# Nanobody side chains at the surface of an HxlR-type protein

A histidine at the end of a helix is the landmark of this site on the target, an HTH hxlR-type domain-containing protein. Around it lie small helical residues and a stretch bearing both acidic and basic side chains. The binder is a nanobody. All structures, and all verdicts on whether a change helps or harms binding, are computed rather than measured.

Target sequence: MEKAKGTRSADADGAGAEQHHPAACDGALSKAFSFLGKRWNGVILATLQHGPLGFAELRRAVEGISDSVLSERLSELSAAGLAHREVEPGPPVTVRYRLTPDGTALMPILSELAGWASRHLPDTPTARRGGRG

Starting nanobody: DVQLVESGGGVVQPGGSLRLSCVASGYIKSFFYMGWYRQAPGKEREKVAHIFLNGFELYADSAKGRFTISRDESKNTVYLQMNSLRPEDTAAYYCRAGGLFSGPPYWGQGTLVTVSS

Backbone model:
């Protein structure tokens, strides 16, 4: 997701009016959905509510994720300020992940969205048809 | 419309054991996690143990080594085996079930555990 210019017009002529952001809240919402729609980001965040957790614990709690994908997602969540990697020095060195204050603040928002979806959207067939998110 | 019913609380002496049960009216494999929380008088509710959909168990530091969470899918029940109980374990114990996100969690009514001489 690269919106370095911060300007969007969804389907108008598009490019010339960078300082006119009549859809500034639409841009922010679009950014949120692009980030949260990546497979595993929501599951990892939900799992970290129960943290702090080490990498191996996270991998076991998040069924089906590979090491390389989990590592990539944790890096992205950390860069976004939603998760924090803690290193405890000493023998042995221990690495654990936790939600940051910003990550924690996001969870009630996701909870309300899930509640709304549960009340208003039809049930999605669960993993029984393909097992993919 | 999911109901969680706890049982197994009671009065026990320090060092004793209790086994809590939580029977769910909904299919327990439809939750991302189920678990136990407790609340002592005048304190905030705190996590004790969770069991995730895939069977992974996670414990609060205060419970590690003394408590064991488990699940019996055929009885639609989650258990908390509590050993080596201490007076500070005295609390109301609540069963909780939640979805993938922290949507409105389901809570039981609680079962009281008292550890006293």
């Amino acid at each position: 997701m690269e919106k370095a210019k911060g300007t969007r017009s969804a389907d108008a002529d598009g490019a010339g009016a960078e300082q006119h952001h009549p859809a500034a809240c639409d841009g922010a919402l679009s950014k949120a959905f692009s980030f949260l729609g990546k497979r595993w980001n929501g599951v990892i965040l939900a799992t970290l509510q129960h943290g702090p957790l080490g990498f191996a614990e996270l991998r076991r709690a998040v069924e089906g994720i590979s090491d390389s994908v989990l590592s990539e997602r944790l890096s992205e969540l950390s860069a976004a300020g939603l998760a924090h990697r803690e290193v405890e020095p000493g023998p042995p060195v221990t690495v654990r992940y936790r939600l940051t204050p910003d990550g924690t603040a996001l969870m009630p928002i996701l909870s309300e969205l899930a509640g709304w979806a549960s009340r208003h959207l039809p049930d999605t067939p669960t993993a029984r048809r393909g097992g993919r998110g | 419309d999911v109901q969680l019913v706890e049982s197994g609380g009671g009065v026990v002496q320090p060092g004793g054991s209790l086994r809590l049960s939580c029977v769910a009216s909904g299919y327990i494999k439809s939750f991302f996690y189920m678990g136990w929380y407790r609340q002592a008088p005048g304190k905030e509710r705190e996590k004790v143990a969770h069991i995730f959909l895939n069977g992974f168990e996670l414990y609060a530091d205060s419970a590690k080594g003394r408590f064991t969470i488990s699940r019996d899918e055929s009885k639609n029940t989650v258990y908390l085996q509590m050993n080596s109980l201490r007076p500070e374990d005295t609390a109301a114990y609540y069963c909780r079930a939640g979805g993938l996100f922290s949507g409105p969690p389901y809570w039981g009514q609680g079962t009281l555990v008292t550890v006293s001489s």

Numbering runs sequentially along each chain, not by an antibody scheme. At the start, target H50 lies against binder Y33, F52 and L58 and hydrogen-bonds with the binder's own H50, while its backbone bonds to binder K47. CDR2 extends over target E57 to E63, and CDR1 and CDR3 meet at target V43 and A46. Each candidate is made from the incumbent, the best design so far, and compared with it.

## CDR1 and CDR2 around target T47 and A61

N54→S in CDR2 probably leaves the binder holding the target more tightly. Asparagine hydrogen-bonds to the backbone of target R60 and rests against E63. Serine keeps both contacts and adds packing and a backbone hydrogen bond at target A61, suggesting that a shorter side chain fits this helix end better. Elsewhere, binder F32 reaches target T47, and binder K64 no longer sits near the like-charged target R96. S54 is carried forward.

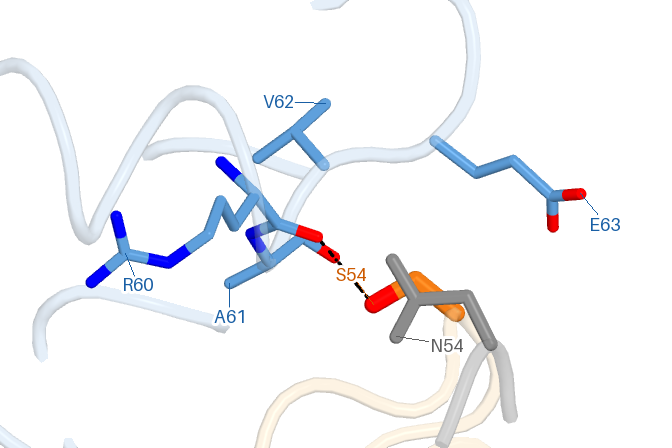
N54→S beside target R60, A61 and E63, with the old side chain gray, the new one orange and target residues blue. The close-ups each come from a single predicted structure, whose polar contacts are dashed; the text goes by what most predictions agree on, which may be fewer bonds.

The F32→Y + G99→Y candidate is predicted to perform better than the incumbent. In CDR1, phenylalanine lies against target V43, A46 and T47. Tyrosine keeps only the T47 packing but hydrogen-bonds to T47 and the backbone of A61. CDR3 position 99 has no steady contact before or after, and binder G103 loses its backbone bond to target S111. The hydroxyl of Y32 is a plausible source of the gain, although this pairing cannot establish that. Both changes are kept.

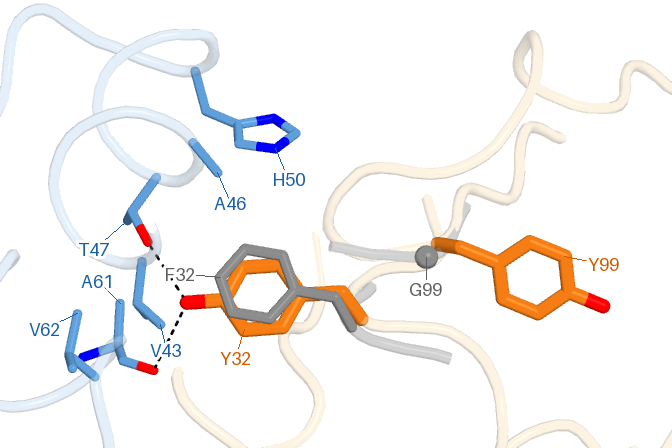
F32→Y + G99→Y, shown with target V43, A46, T47 and A61.

If the binder takes on Y32→D + S102→T, its engagement will likely be severely impaired. The candidate cannot be placed reliably on the target. Aspartate lacks the ring and reach with which Y32 spans target T47 and A61, whereas S102 in CDR3 only grazes target S111, A114 and G115. Position 32 is therefore the likelier cause, though it is not isolated. Neither change is retained.

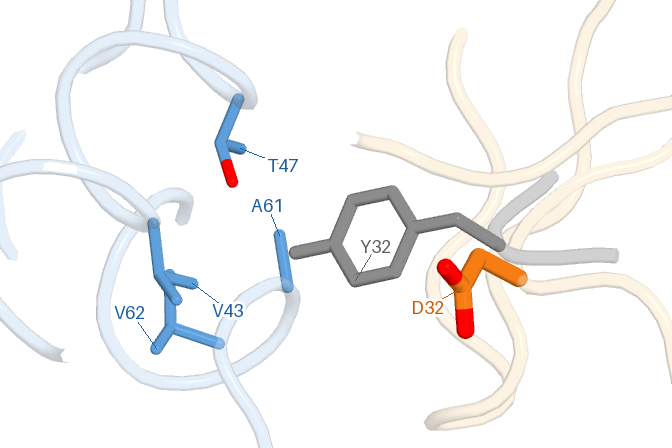
Y32→D beside target V43, T47, A61 and V62.

Between F56→H + G103→L and the incumbent, a large predicted advantage goes to the incumbent. F56 in CDR2 covers target E57, R60 and A61, but histidine touches only E57, and binder S54 slips off target E63. New packing of L103 against target S111, which glycine merely brushes, and of binder F52 against target T47 does not compensate. Lost nonpolar cover at position 56 may be responsible, but so may leucine's bulk in CDR3.

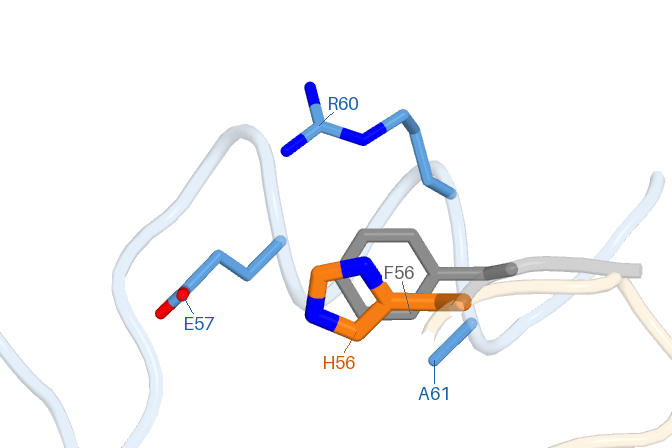
F56→H beside target E57, R60 and A61.

Y32→K probably leaves the binder attached far less tightly. No dependable bound arrangement emerges. Lysine is long and can donate hydrogen bonds, yet a flexible, charged chain appears to be a poor substitute for a ring that rests on target T47 and holds a hydroxyl near the A61 backbone. Y32 stays.

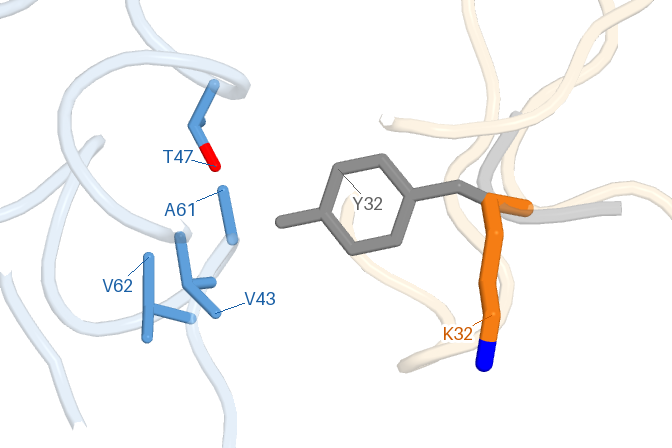
Y32→K with target V43, T47, A61 and V62.

## Target H50 and the surfaces on either side

The Y33→W candidate is expected to perform on par with the incumbent. Either aromatic side chain at this CDR1 position lies against target H50, so the larger ring seems to add little. Binder F52 gains contact with target T47, while binder L100 loses contact with target A46. The incumbent keeps Y33.

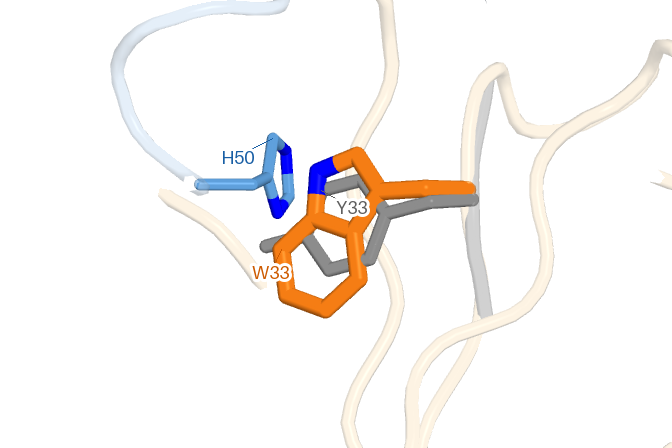
Y33→W next to target H50.

With S54→E + F56→K, engagement will likely be greatly impaired. The binder's position becomes uncertain, so any explanation rests on the old contacts. Glutamate would put a longer, acidic side chain near target E63, and lysine would replace the ring over target R60 and A61 with a positive charge. Either could be harmful, and both are dropped.

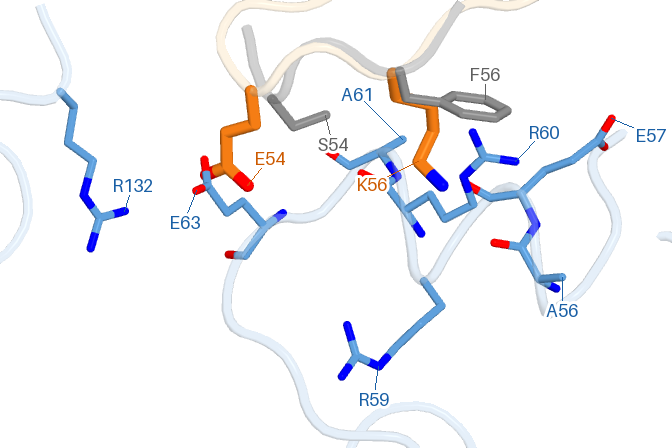
S54→E + F56→K laid onto the earlier design's pose, near target E57, R60, A61 and E63.

Setting S54→T + F101→K against the incumbent gives the incumbent a wide computed lead. F101 in CDR3 sits among target G42, A46, M107, L110 and A114, with its backbone bonded to S111. The candidate has no trustworthy placement. Lysine would bring charge into that nonpolar patch, and threonine's extra methyl could crowd the helix end at target A61, but their effects cannot be separated.

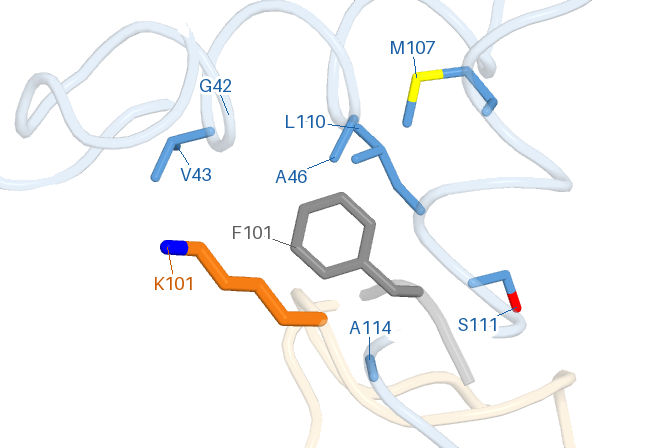
F101→K among target G42, A46, M107, L110 and A114.

G98→T + F101→Y, both in CDR3, probably tightens binding. Threonine reaches target H50, where glycine has no lasting contact. Tyrosine retains packing with target G42, A46 and L110 and hydrogen-bonds to the V43 backbone, giving up M107, A114 and the bond to S111. Binder G103 regains its backbone bond to target S111 and binder F52 meets target T47, while the bond between the two H50 residues disappears. Both changes enter the incumbent, and neither can be credited alone.

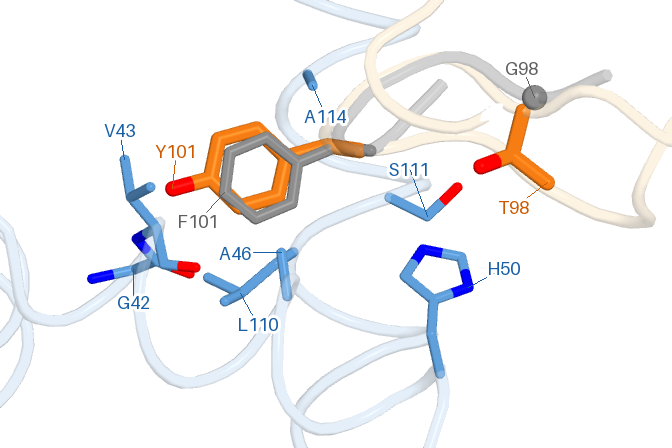
G98→T + F101→Y with target G42, V43, A46, H50 and L110.

## The surface from target T47 to E63

The Y32→F candidate is predicted to perform worse than the incumbent. Phenylalanine recovers packing against target V43 and A46 but cannot hydrogen-bond to T47. This reversal isolates the hydroxyl and suggests that its polar contact is worth more than the broader nonpolar one. Y32 remains.

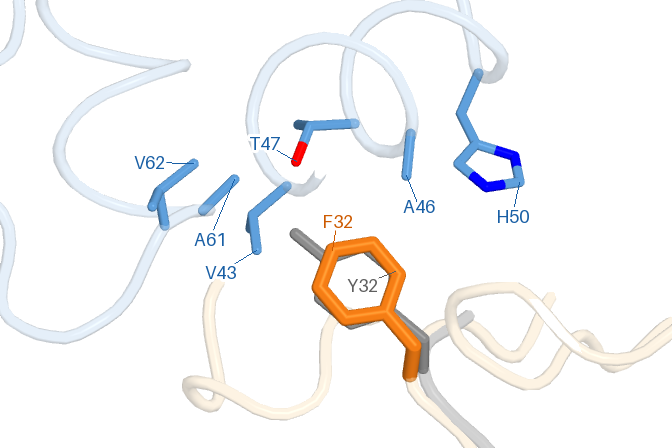
Y32→F beside target V43, A46, T47 and A61.

If the binder takes on S54→D, its hold on the target will likely be much weaker. Serine bonds to the backbone of target R60 and A61, whereas the aspartate candidate finds no convincing fit. The end of a helix here would present carbonyl oxygens, to which a carboxylate cannot donate a hydrogen bond. Serine and asparagine can both donate, and neither risks repulsion from target E63, which may explain the difference.

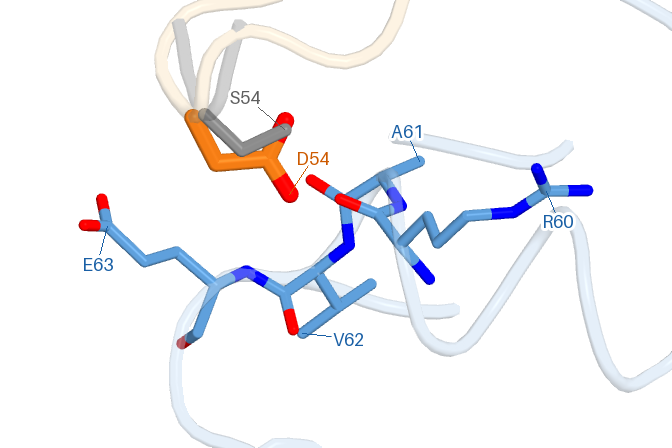
S54→D laid onto the earlier design's pose, beside target R60, A61 and E63.

F52→L versus the incumbent comes out heavily in the incumbent's favor in predicted binding. This CDR2 ring touches target T47, H50 and A61, bridging two helices. With leucine, the complex cannot be modelled with confidence. Nonpolar character alone seems insufficient, and the breadth or flatness of the ring probably matters.

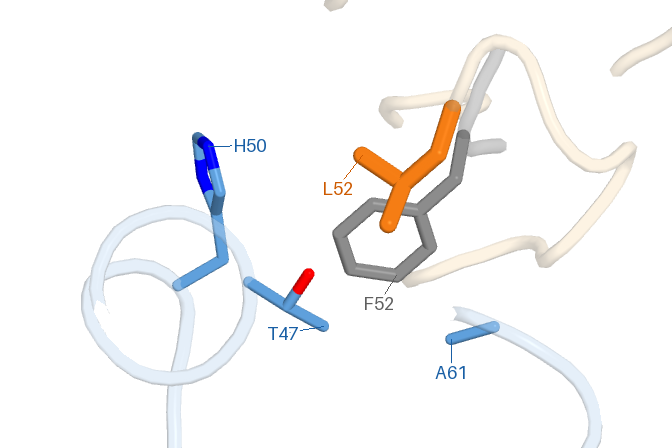
F52→L among target T47, H50 and A61.

## The CDR3 edge and the CDR2 face

S102→G probably leaves the binder holding on just as tightly. Serine's backbone hydrogen-bonds to target S111, while glycine only skims that residue. The bond thus appears to contribute little, and the incumbent continues with S102.

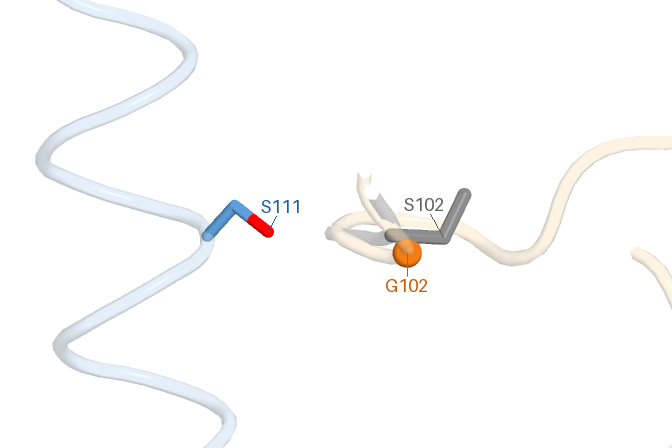
S102→G next to target S111.

The Y32→R + S54→D + S102→H candidate is expected to perform far worse than the incumbent. It yields no reliable complex. The changes replace the tyrosine at target T47, the serine at target R60 and A61, and the serine beside target S111. S54→D is enough for a large predicted loss by itself, so little can be learned about the other two.

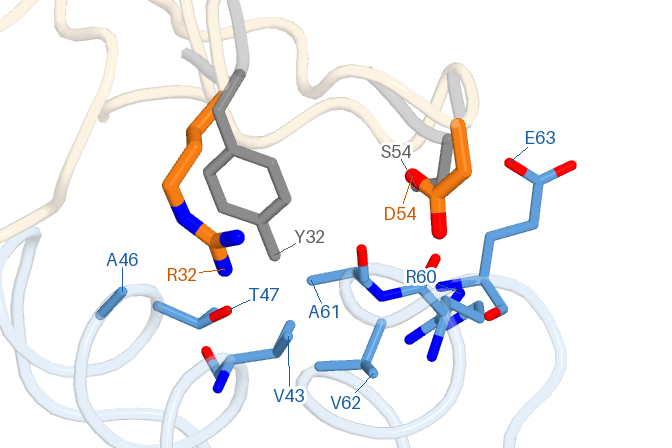
Y32→R + S54→D laid onto the earlier design's pose, with target T47, R60, A61 and E63.

If the binder takes on F56→L + G103→T + P104→T, its engagement will likely be enhanced. Leucine covers target E57, R60 and A61 as phenylalanine does, so a ring seems unnecessary there. T103 trades glycine's backbone bond to target S111 for packing against M107 and P108. Position 104 makes no steady contact in either form, and binder L100 loses target A46. The new surface under T103 could explain the gain, but no candidate tests it alone. All three changes are carried forward.

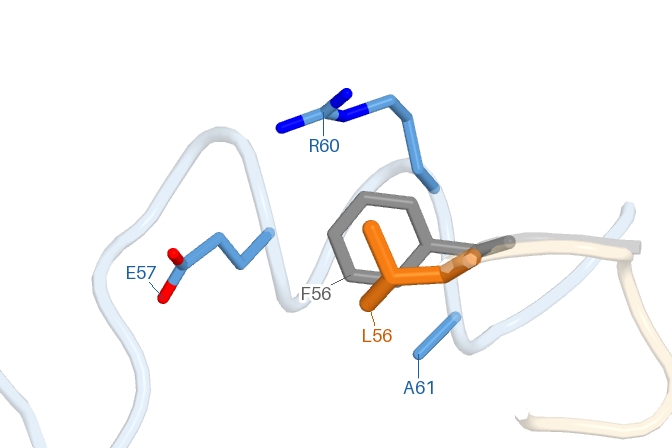
F56→L beside target E57, R60 and A61.

Comparing L56→R with the incumbent, the computed advantage lies strongly with the incumbent. Leucine's contacts with target E57, R60 and A61 give way to an unresolved binding mode. Arginine might in principle pair with E57, but it would also approach the like-charged R60 and bring charge to a patch that apparently prefers nonpolar cover.

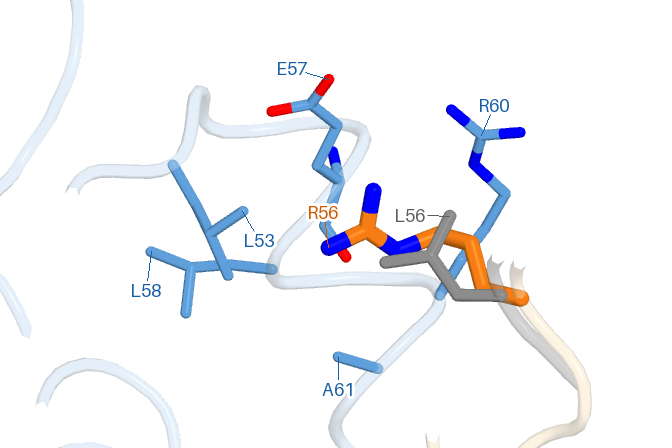
L56→R laid onto the earlier design's pose, near target L53, E57, R60 and A61.

F52→Q + S102→H probably loosens binding greatly. In the incumbent, F52 lies against target T47, H50 and A61, and the S102 backbone now bonds to target Q49. The candidate's placement is too uncertain to assign contacts. Loss of the ring would agree with the F52→L result, although histidine at 102 may also contribute. Neither change is adopted.

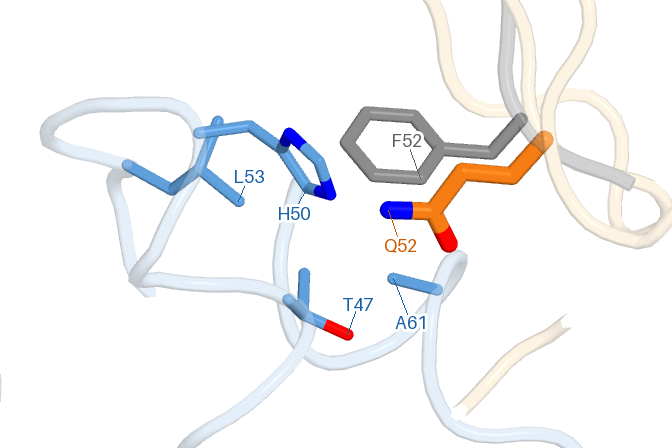
F52→Q among target T47, H50, L53 and A61.

## The whole interface

The best design overall carries F32→Y + N54→S + F56→L + G98→T + G99→Y + F101→Y + G103→T + P104→T. It is predicted to bind far better than the starting nanobody, and its interface is modelled with confidence.

Final nanobody: DVQLVESGGGVVQPGGSLRLSCVASGYIKSFYYMGWYRQAPGKEREKVAHIFLSGLELYADSAKGRFTISRDESKNTVYLQMNSLRPEDTAAYYCRATYLYSTTPYWGQGTLVTVSS

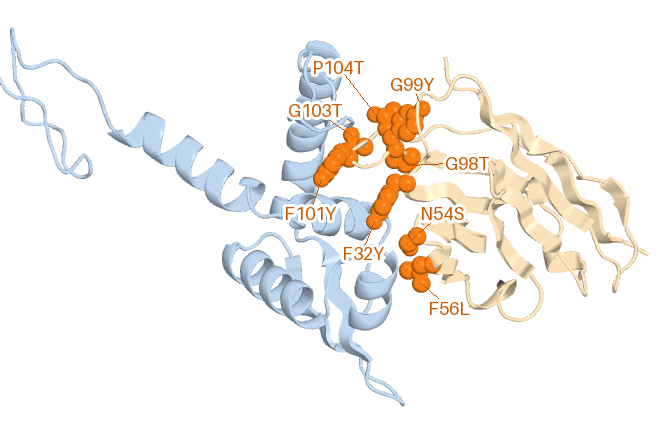
The final complex, with the target pale blue, the binder pale orange and side chains that differ from the start as orange spheres.

The predictions most clearly favor three binder residues, each supported by single changes. Position 32 suits tyrosine, which hydrogen-bonds to target T47 and the A61 backbone. Position 52 suits an aromatic ring across target T47, H50 and A61. Position 54 suits a small, neutral hydrogen-bond donor at the backbone of target R60.

Combined changes lend weaker support to leucine at 56, threonine at 98 against target H50, a ring at 101 over target G42, A46 and A114, and threonine at 103 against target M107 and P108. Tryptophan at 33 and glycine at 102 are tolerated without predicted gain. The predictions argue against charge at binder positions 32, 54 and 56, and possibly 101, even where charged target residues lie close by, and against giving up the ring at 52.